The binder covered a largely greasy surface of an SRPBCC family protein from Hyphomicrobiales, where a helix, several loops and the face of a sheet come together. The starting design, a 64-residue minibinder, laid its first helix along the target's helix, met the end of that helix with a short second one, and ran its third toward the sheet.

Target sequence: MLVLKSSVCVDASPQIVWEYLARVENVTHWVPAINKAWCEDNQSRGEGTVRHCKLDKFAIRETFIEWDEGRSFKYIATGAPMIKSASNRWSLEEINGQTLITSYAEIIVKGGVFGRLLEPMIFLATKYALPNALAPLKYYIETGKAFEGDAKDLPLAAAFC

Starting binder: DDDDDEFFSFFRMLIKFFRKIKEYIKNDDDDDDEKNYAYYIANDSDDDDVKFVAKLLLYLYMSA

Computed backbone of the complex, before any changes:
């Protein structure tokens, strides 16, 4: 099992941050690899929500299995290549008037023992390729706008408040 | 055996991806090692395999 954990400090209250995250189709504003996101049955929040994400070469189905209003949610994702299953929890913590957003992902790679050999490679790839991964999320929440420039132009986002 | 073919295909894509990151690091004038090279690769690379890995990693790290 591969574990990916990241966090970002956002200069906004948890109530404001939650307004951005709780409409789950908003994911397209900070994950530029997602071309389109939509929800089944026009349900865009709460436990039982099903979100679809379309990327260039694959599509993902995400089921929201936990929802603690104003604080956290968790979903299970399927459909990604090489991925047997994935879950991700997003959580908010207020610290001195700011919000620490934490993402905790658990990923099972396909192929049993061979999949276990890919886990450290995927971990290293994320470490080298995505050291400032949540900077677009910080920008989106603090400005109200999706970042439209080159992602290299975003400053390093502090991982702690 | 079909799992083996998928594994080796993806393994080769990952090797290409690491080589591409190495190119970006070498050609980057900025001394800061904390760049999001996956964004560059996802948008700018000519290689479909490398772009595929970049987009998968972006999804996994930011959304999965």
């Amino acid at each position: 099992m591969l574990v990916l954990k990241s966090s970002v400090c956002v200069d906004a209250s948890p109530q404001i941050v939650w307004e951005y995250l709780a409409r789950v189709e908003n994911v397209t504003h900070w994950v530029p690899a997602i071309n389109k996101a939509w929800c089944e049955d026009n349900q865009s929040r709460g436990e039982g929500t099903v979100r679809h994400c379309k990327l260039d070469k694959f599509a993902i189905r995400e089921t929201f299995i936990e929802w603690d209003e104003g604080r956290s949610f968790k979903y299970i994702a399927t459909g990604a290549p090489m991925i047997k299953s994935a879950s991700n929890r997003w959580s908010l913590e207020e610290i001195n008037g700011q919000t620490l957003i934490t993402s905790y992902a658990e990923i099972i790679v396909k192929g049993g023992v061979f999949g276990r050999l890919l886990e450290p490679m995927i971990f290293l790839a994320t470490k080298y390729a995505l050291p400032n991964a949540l900077a677009p999320l910080k920008y989106y929440i603090e400005t109200g706008k999706a970042f439209e420039g080159d992602a290299k132009d975003l400053p390093l986002a502090a991982a702690f408040c | 055996d079909d799992d083996d073919d998928e594994f080796f295909s993806f393994f080769r894509m990952l090797i290409k991806f690491f080589r591409k990151i190495k190119e970006y690091i070498k050609n980057d004038d900025d001394d800061d090692d904390e760049k999001n090279y996956a964004y560059y690769i996802a948008n700018d690379s000519d290689d479909d395999d490398v772009k595929f890995v970049a987009k998968l990693l972006l999804y996994l790290y930011m959304s999965a």

Nothing was measured at the bench: the structures were predicted, and each effect was judged from the modelled interface. Every swap was made in the binder, and the target's residues are marked as such.

The first step, E34N/Y61H, was predicted to bind better. H61 kept the tyrosine's contacts with target L4, T126, L130 and A133 and added a hydrogen bond to target S6, so the smaller ring seemed to suit a greasy site with a polar edge. E34 had rested against target P131 and L156, whereas N34 only grazed target P131 and N132. Either swap could have mattered, and both went into the current lead.

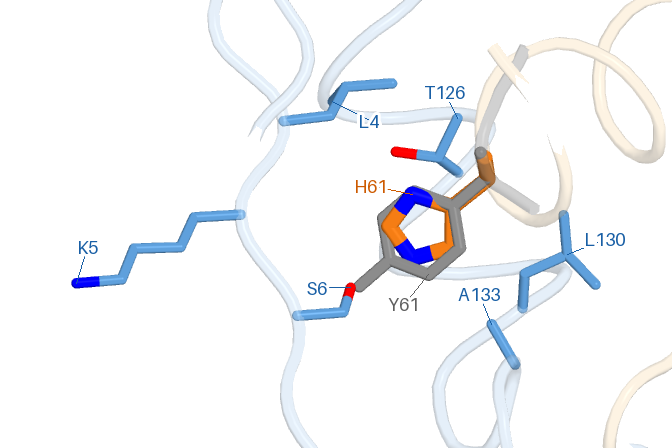
Y61H near target L4, S6, T126, L130 and A133, with the old side chain gray, the new one orange and target residues blue. Each close-up shows one of several predicted models, with close polar atoms joined by dashes; a bond that most other predictions lack is treated as absent in the text.

With L14V/K35E, predicted binding was much weaker. V14 still reached target M121, but F10 lost target I122 and F11 lost target L118. E35 stayed against target K152 and removed a like-charge pairing, which should have helped, so I suspect the valine, which is shorter than leucine and less comfortable in a helix.

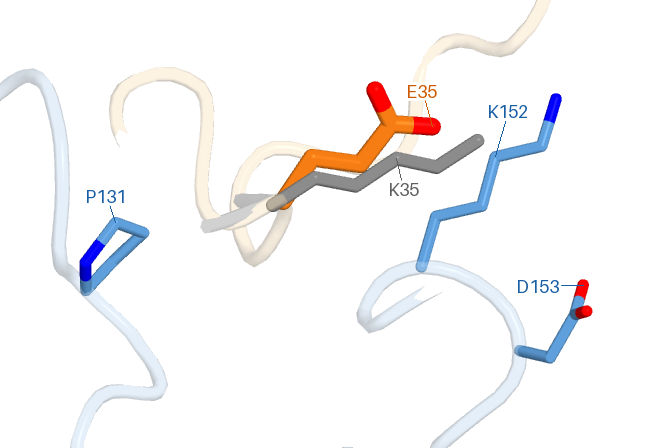
K35E beside target P131, K152 and D153.

K55Y/L60E underperformed in silico. Y55 spread onto target K57 and F58 but traded the lysine's salt bridge to target D56 for a hydrogen bond. L60 had sat between target I83 and I107, and E60 kept only the latter. A carboxylate among isoleucines was a plausible cost.

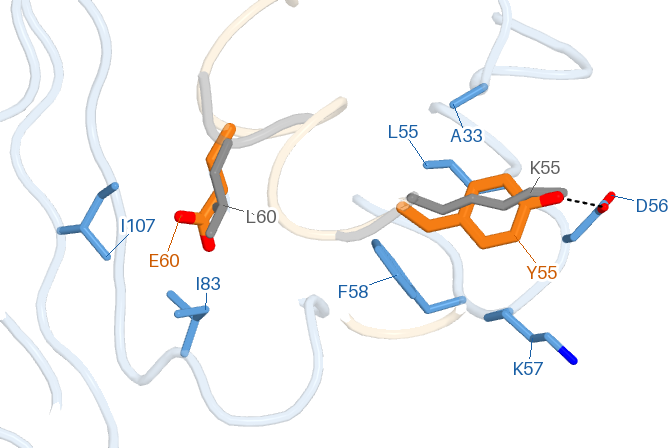
K55Y/L60E with target A33, D56, K57, F58, I83 and I107.

Next came F10L/L57F, which was computed to be unfavorable. L10 held target M82 and L118 but fell short of target I122. F57 reached that residue and target T126, beyond the leucine's contact with target A125, yet the wider coverage did not rescue the pair.

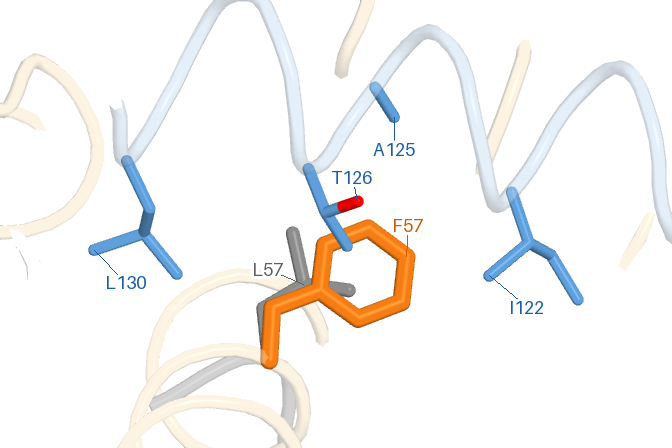
L57F against target I122, A125 and T126.

Y40N/S63D left predicted affinity about the same, and the current lead stayed. N40 hydrogen-bonded to target D150, where the tyrosine had simply leaned. D63 gained a salt bridge to target R51 but sat near the like charge of target E62, while the backbone bond to target N88 and the H61 bond to target S6 disappeared. Gains and losses may have cancelled.

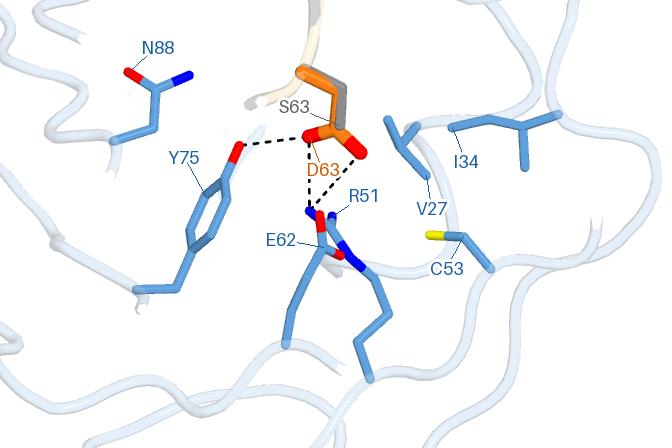
S63D among target V27, I34, R51, E62 and Y75.

Y39F/L57Q was predicted to bind worse. F39 kept target P32 and A151 and exchanged target D150 for P136. Q57 left target A125 to hydrogen-bond with target T126, which perhaps failed to repay the cost of burying an amide where leucine had been.

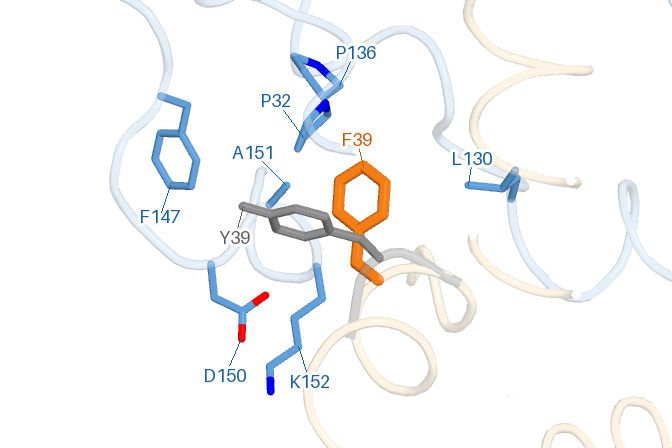
Y39F near target P32, P136, D150 and A151.

For Y40D/S63A, the computed effect was neutral, and neither swap was kept. D40 stayed against target K152, though close to the like charge of target D150. A63 preserved the backbone bonds to target Y75 and N88, suggesting that the serine hydroxyl contributed little.

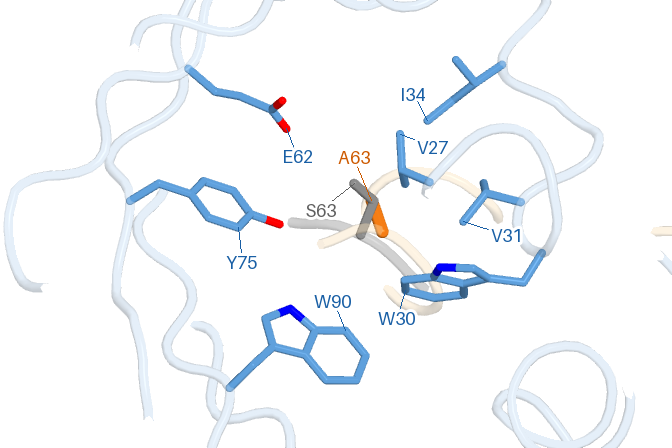
S63A with target V27, W30, V31, Y75 and W90.

Predicted affinity was far lower for L56K/L57F. K56 retained the leucine's contact with target F58, reached target I83 and bonded to the backbone of target P81, but it put a charge in greasy surroundings. F57 again spanned target I122, A125 and T126. Both designs with this ring had lost ground, although it was never tested alone.

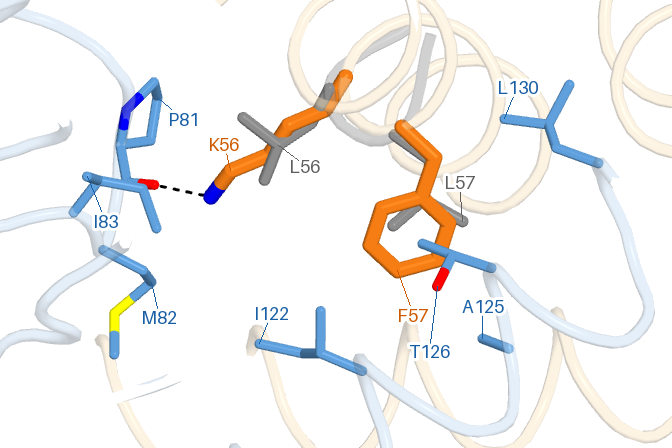
L56K/L57F with target P81, I83, I122, A125 and T126.

N36R/A64G was computed to be unfavorable. R36 lay along target P131, N132 and L156, giving up the asparagine's hydrogen bond to the backbone of target N132. G64 lost the alanine's backbone bond to target N88 and only skimmed the sheet. Two anchors had thus loosened at once.

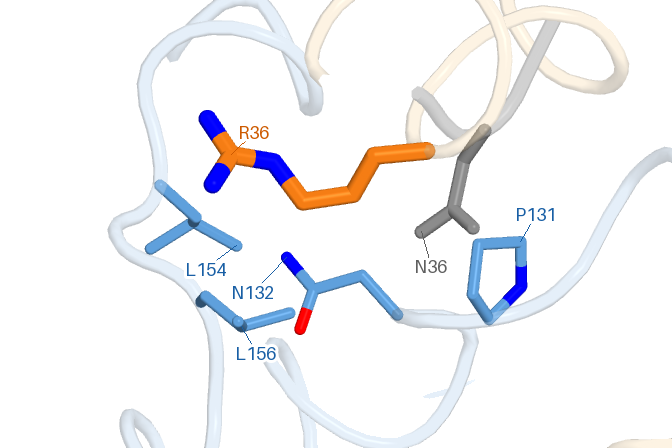
N36R near target P131, N132 and L156, with the old binder laid onto the new pose.

Y37F/Y59Q underperformed badly in silico. F37 lost the tyrosine's backbone bond to target A129 and its contact with target K152. Y59 had lain against target I34 and I60 and hydrogen-bonded to target E62, whereas Q59 kept I60, shifted toward target L55 and F58, and lost that bond. Either tyrosine, or both, could have been important.

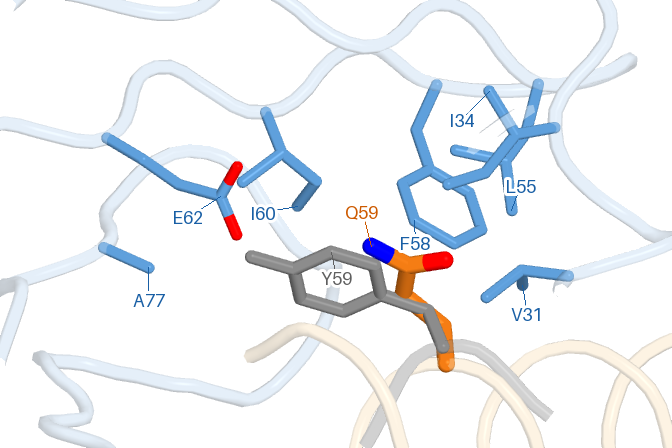
Y59Q among target I34, L55, F58, I60 and E62.

L14V/F17M was predicted to bind much worse. V14 again touched target M121, but F18 lost it, and M17 kept target A125 without the phenylalanine's reach to target A129. A second large drop with V14 strengthened the case against it, though its partner also changed the packing.

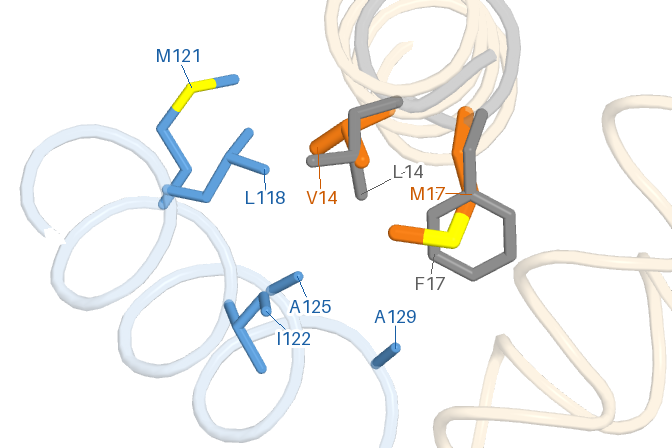
L14V/F17M along target M121, A125 and A129.

With I21L/L58I, predicted binding was stronger. L21 touched target Y128 as well as A129, where the isoleucine in the current lead had met only A129. I58 kept the leucine's neighbours, target A33 and L130, and Y39 gained target L130. A subtle improvement in fit seemed likely, and both swaps were carried forward.

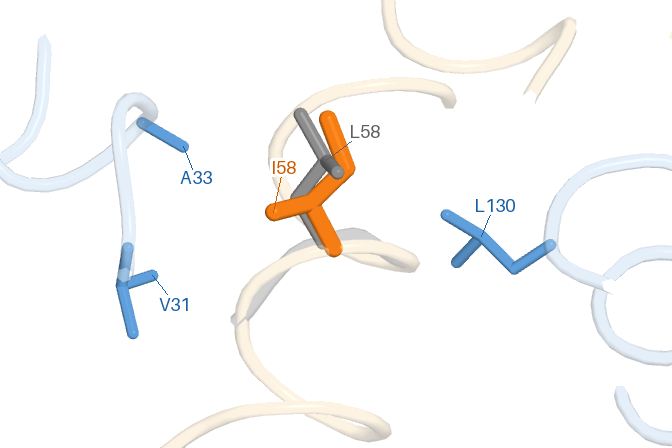
L58I beside target V31, A33 and L130.

L14F/A64L gave lower predicted affinity. F14 added target M82 and I122 to the leucine's contact with target M121, while F10 lost target L118, perhaps through crowding. A64 had by then been only brushing target Y75, whereas L64 reached target A86 and I107 and made a backbone bond to target N88.

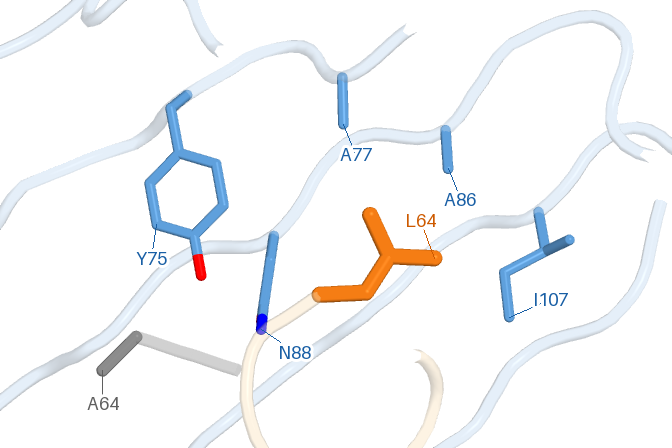
A64L near target Y75, A86, N88 and I107, with the old binder laid onto the new pose.

Y39V/A64L outperformed the current lead in silico and replaced it. V39 kept target P32 and A151 while shedding the tyrosine's other contacts. L64 again nestled against target A86 and I107, now with backbone bonds to target N88 and S103. H61 lost its bond to target S6, so that bond appeared dispensable here. Since the previous step also contained L64, the difference lay in keeping L14, gaining V39, or both.

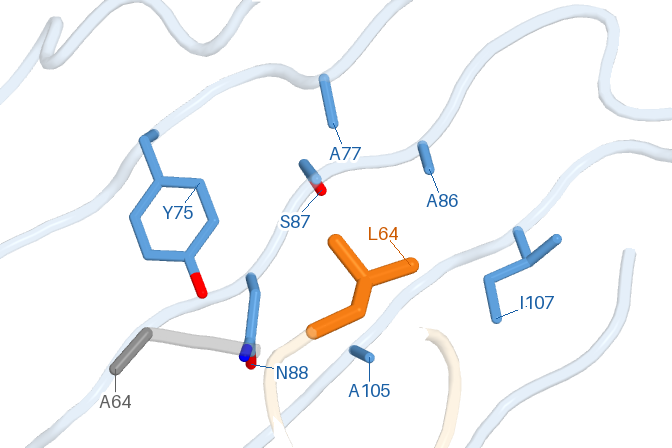
A64L near target A86, N88, A105 and I107, with the old binder laid onto the new pose.

F18M/S63A made no real difference to predicted binding and was set aside. M18 kept target A125 but lost target M121 and L124. A63 retained the backbone bond to target Y75 and dropped those to target N88 and W90. New contacts from Y40 and L57 may have compensated.

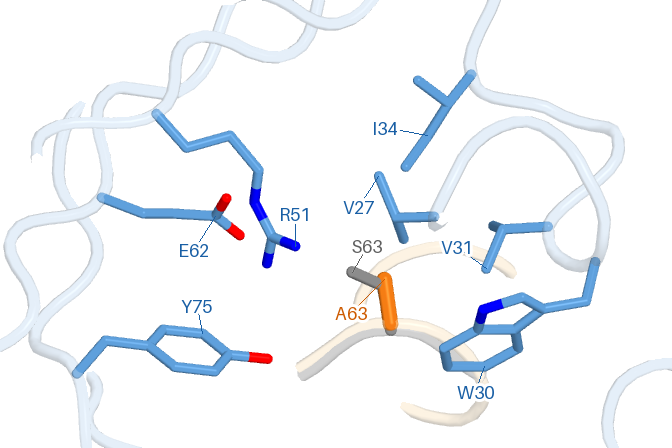
S63A with target V27, W30, V31 and Y75.

F52L/S63A also performed on a par with the current lead in silico. L52 still covered target K57 and F58 but no longer reached target P81, and A63 behaved as in the previous step. Neither the ring nor the hydroxyl looked essential.

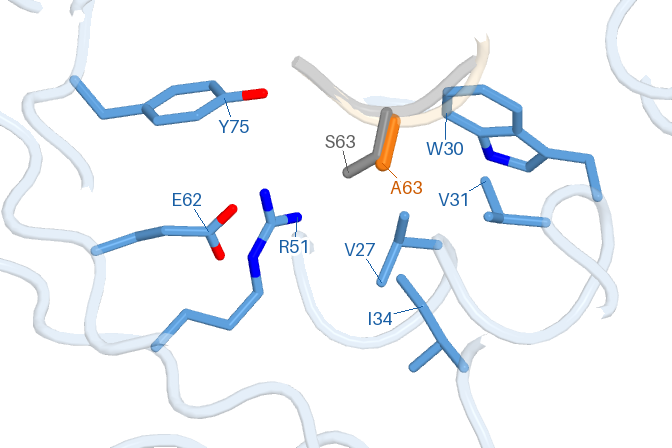
S63A with target V31, I34, R51, E62 and Y75.

After K35R/K55H, predicted affinity was essentially unchanged. R35 lay against target K152 as the lysine had. H55 stayed on target A33 and replaced the salt bridge to target D56 with a hydrogen bond, so a polar partner there may have been enough.

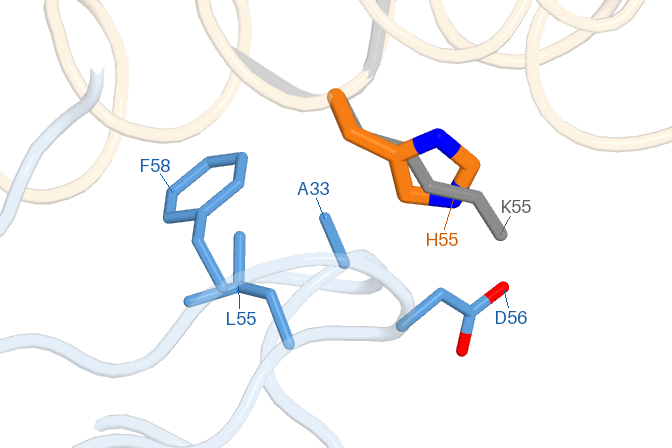
K55H beside target A33, D56 and F58.

K35R/F52L was likewise computed to be neutral, and the current lead stood. R35 remained by target K152 and L52 again let go of target P81, supporting the view that both positions tolerated conservative swaps.

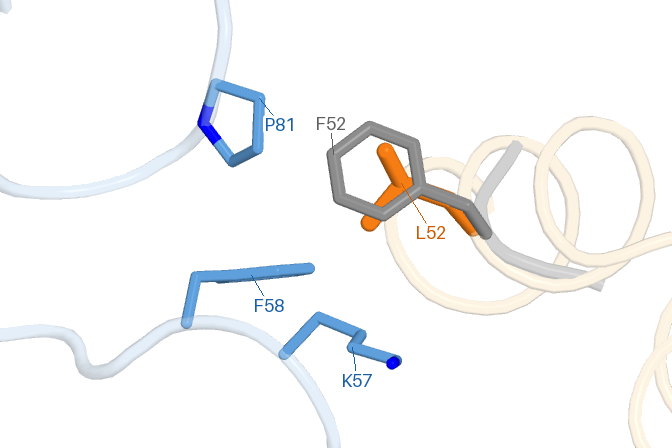
F52L against target K57, F58 and P81.

For K55L/I58Y, predicted binding was far weaker. L55 abandoned target A33 and D56 for target K57, and a new salt bridge from D48 to that lysine did not rescue the design. Y58 kept target P32 and A33 but lost target L130, while V39 and M62 both lost target P32. The ring may have been too large, and the loss of a partner for target D56 could have added to the cost.

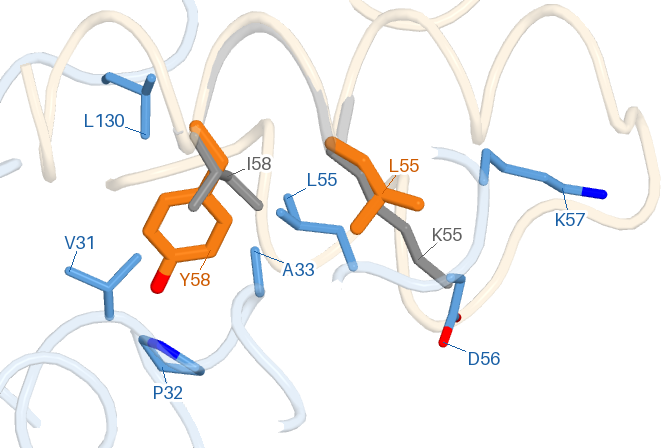
K55L/I58Y with target P32, A33, D56, K57 and L130.

The best design overall carried I21L/E34N/Y39V/L58I/Y61H/A64L. It was predicted to bind far better than the start, with a confidently modelled interface.

Final binder: DDDDDEFFSFFRMLIKFFRKLKEYIKNDDDDDDNKNYAVYIANDSDDDDVKFVAKLLIYLHMSL

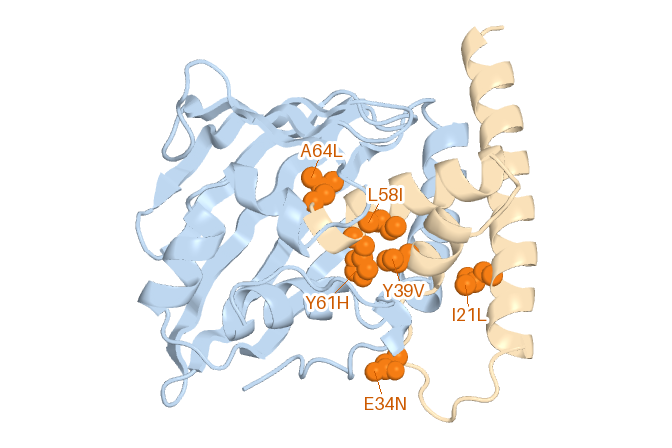
The final complex, with the target pale blue, the binder pale orange and side chains that differ from the start as orange spheres.

Since swaps always came in pairs, preferences at single positions remain inferences. The predictions favored a hydrophobic first helix, with binder F7, F10, F11, L14, F17 and L21 along the target helix from F114 to A129. They favored keeping binder N36 and Y37, bonded to the backbone of target N132 and A129, followed by a compact V39 against target P32 and A151. In the third helix, they favored a lysine or histidine at binder position 55 facing target D56, aliphatic residues at 56, 57, 58 and 60, Y59 bonded to target E62, and H61 among target T126, L130 and A133. A terminal leucine reaching target A86 and I107 belonged to the best combination, while binder positions 18, 35, 40, 52 and 63 tolerated the changes seen in the neutral steps. The modelled results argued against making binder L14 smaller or larger, putting rings at 57 or 58, ending on glycine, or placing charged or polar groups at 56, 57 and 60, where the target offered a mostly greasy surface.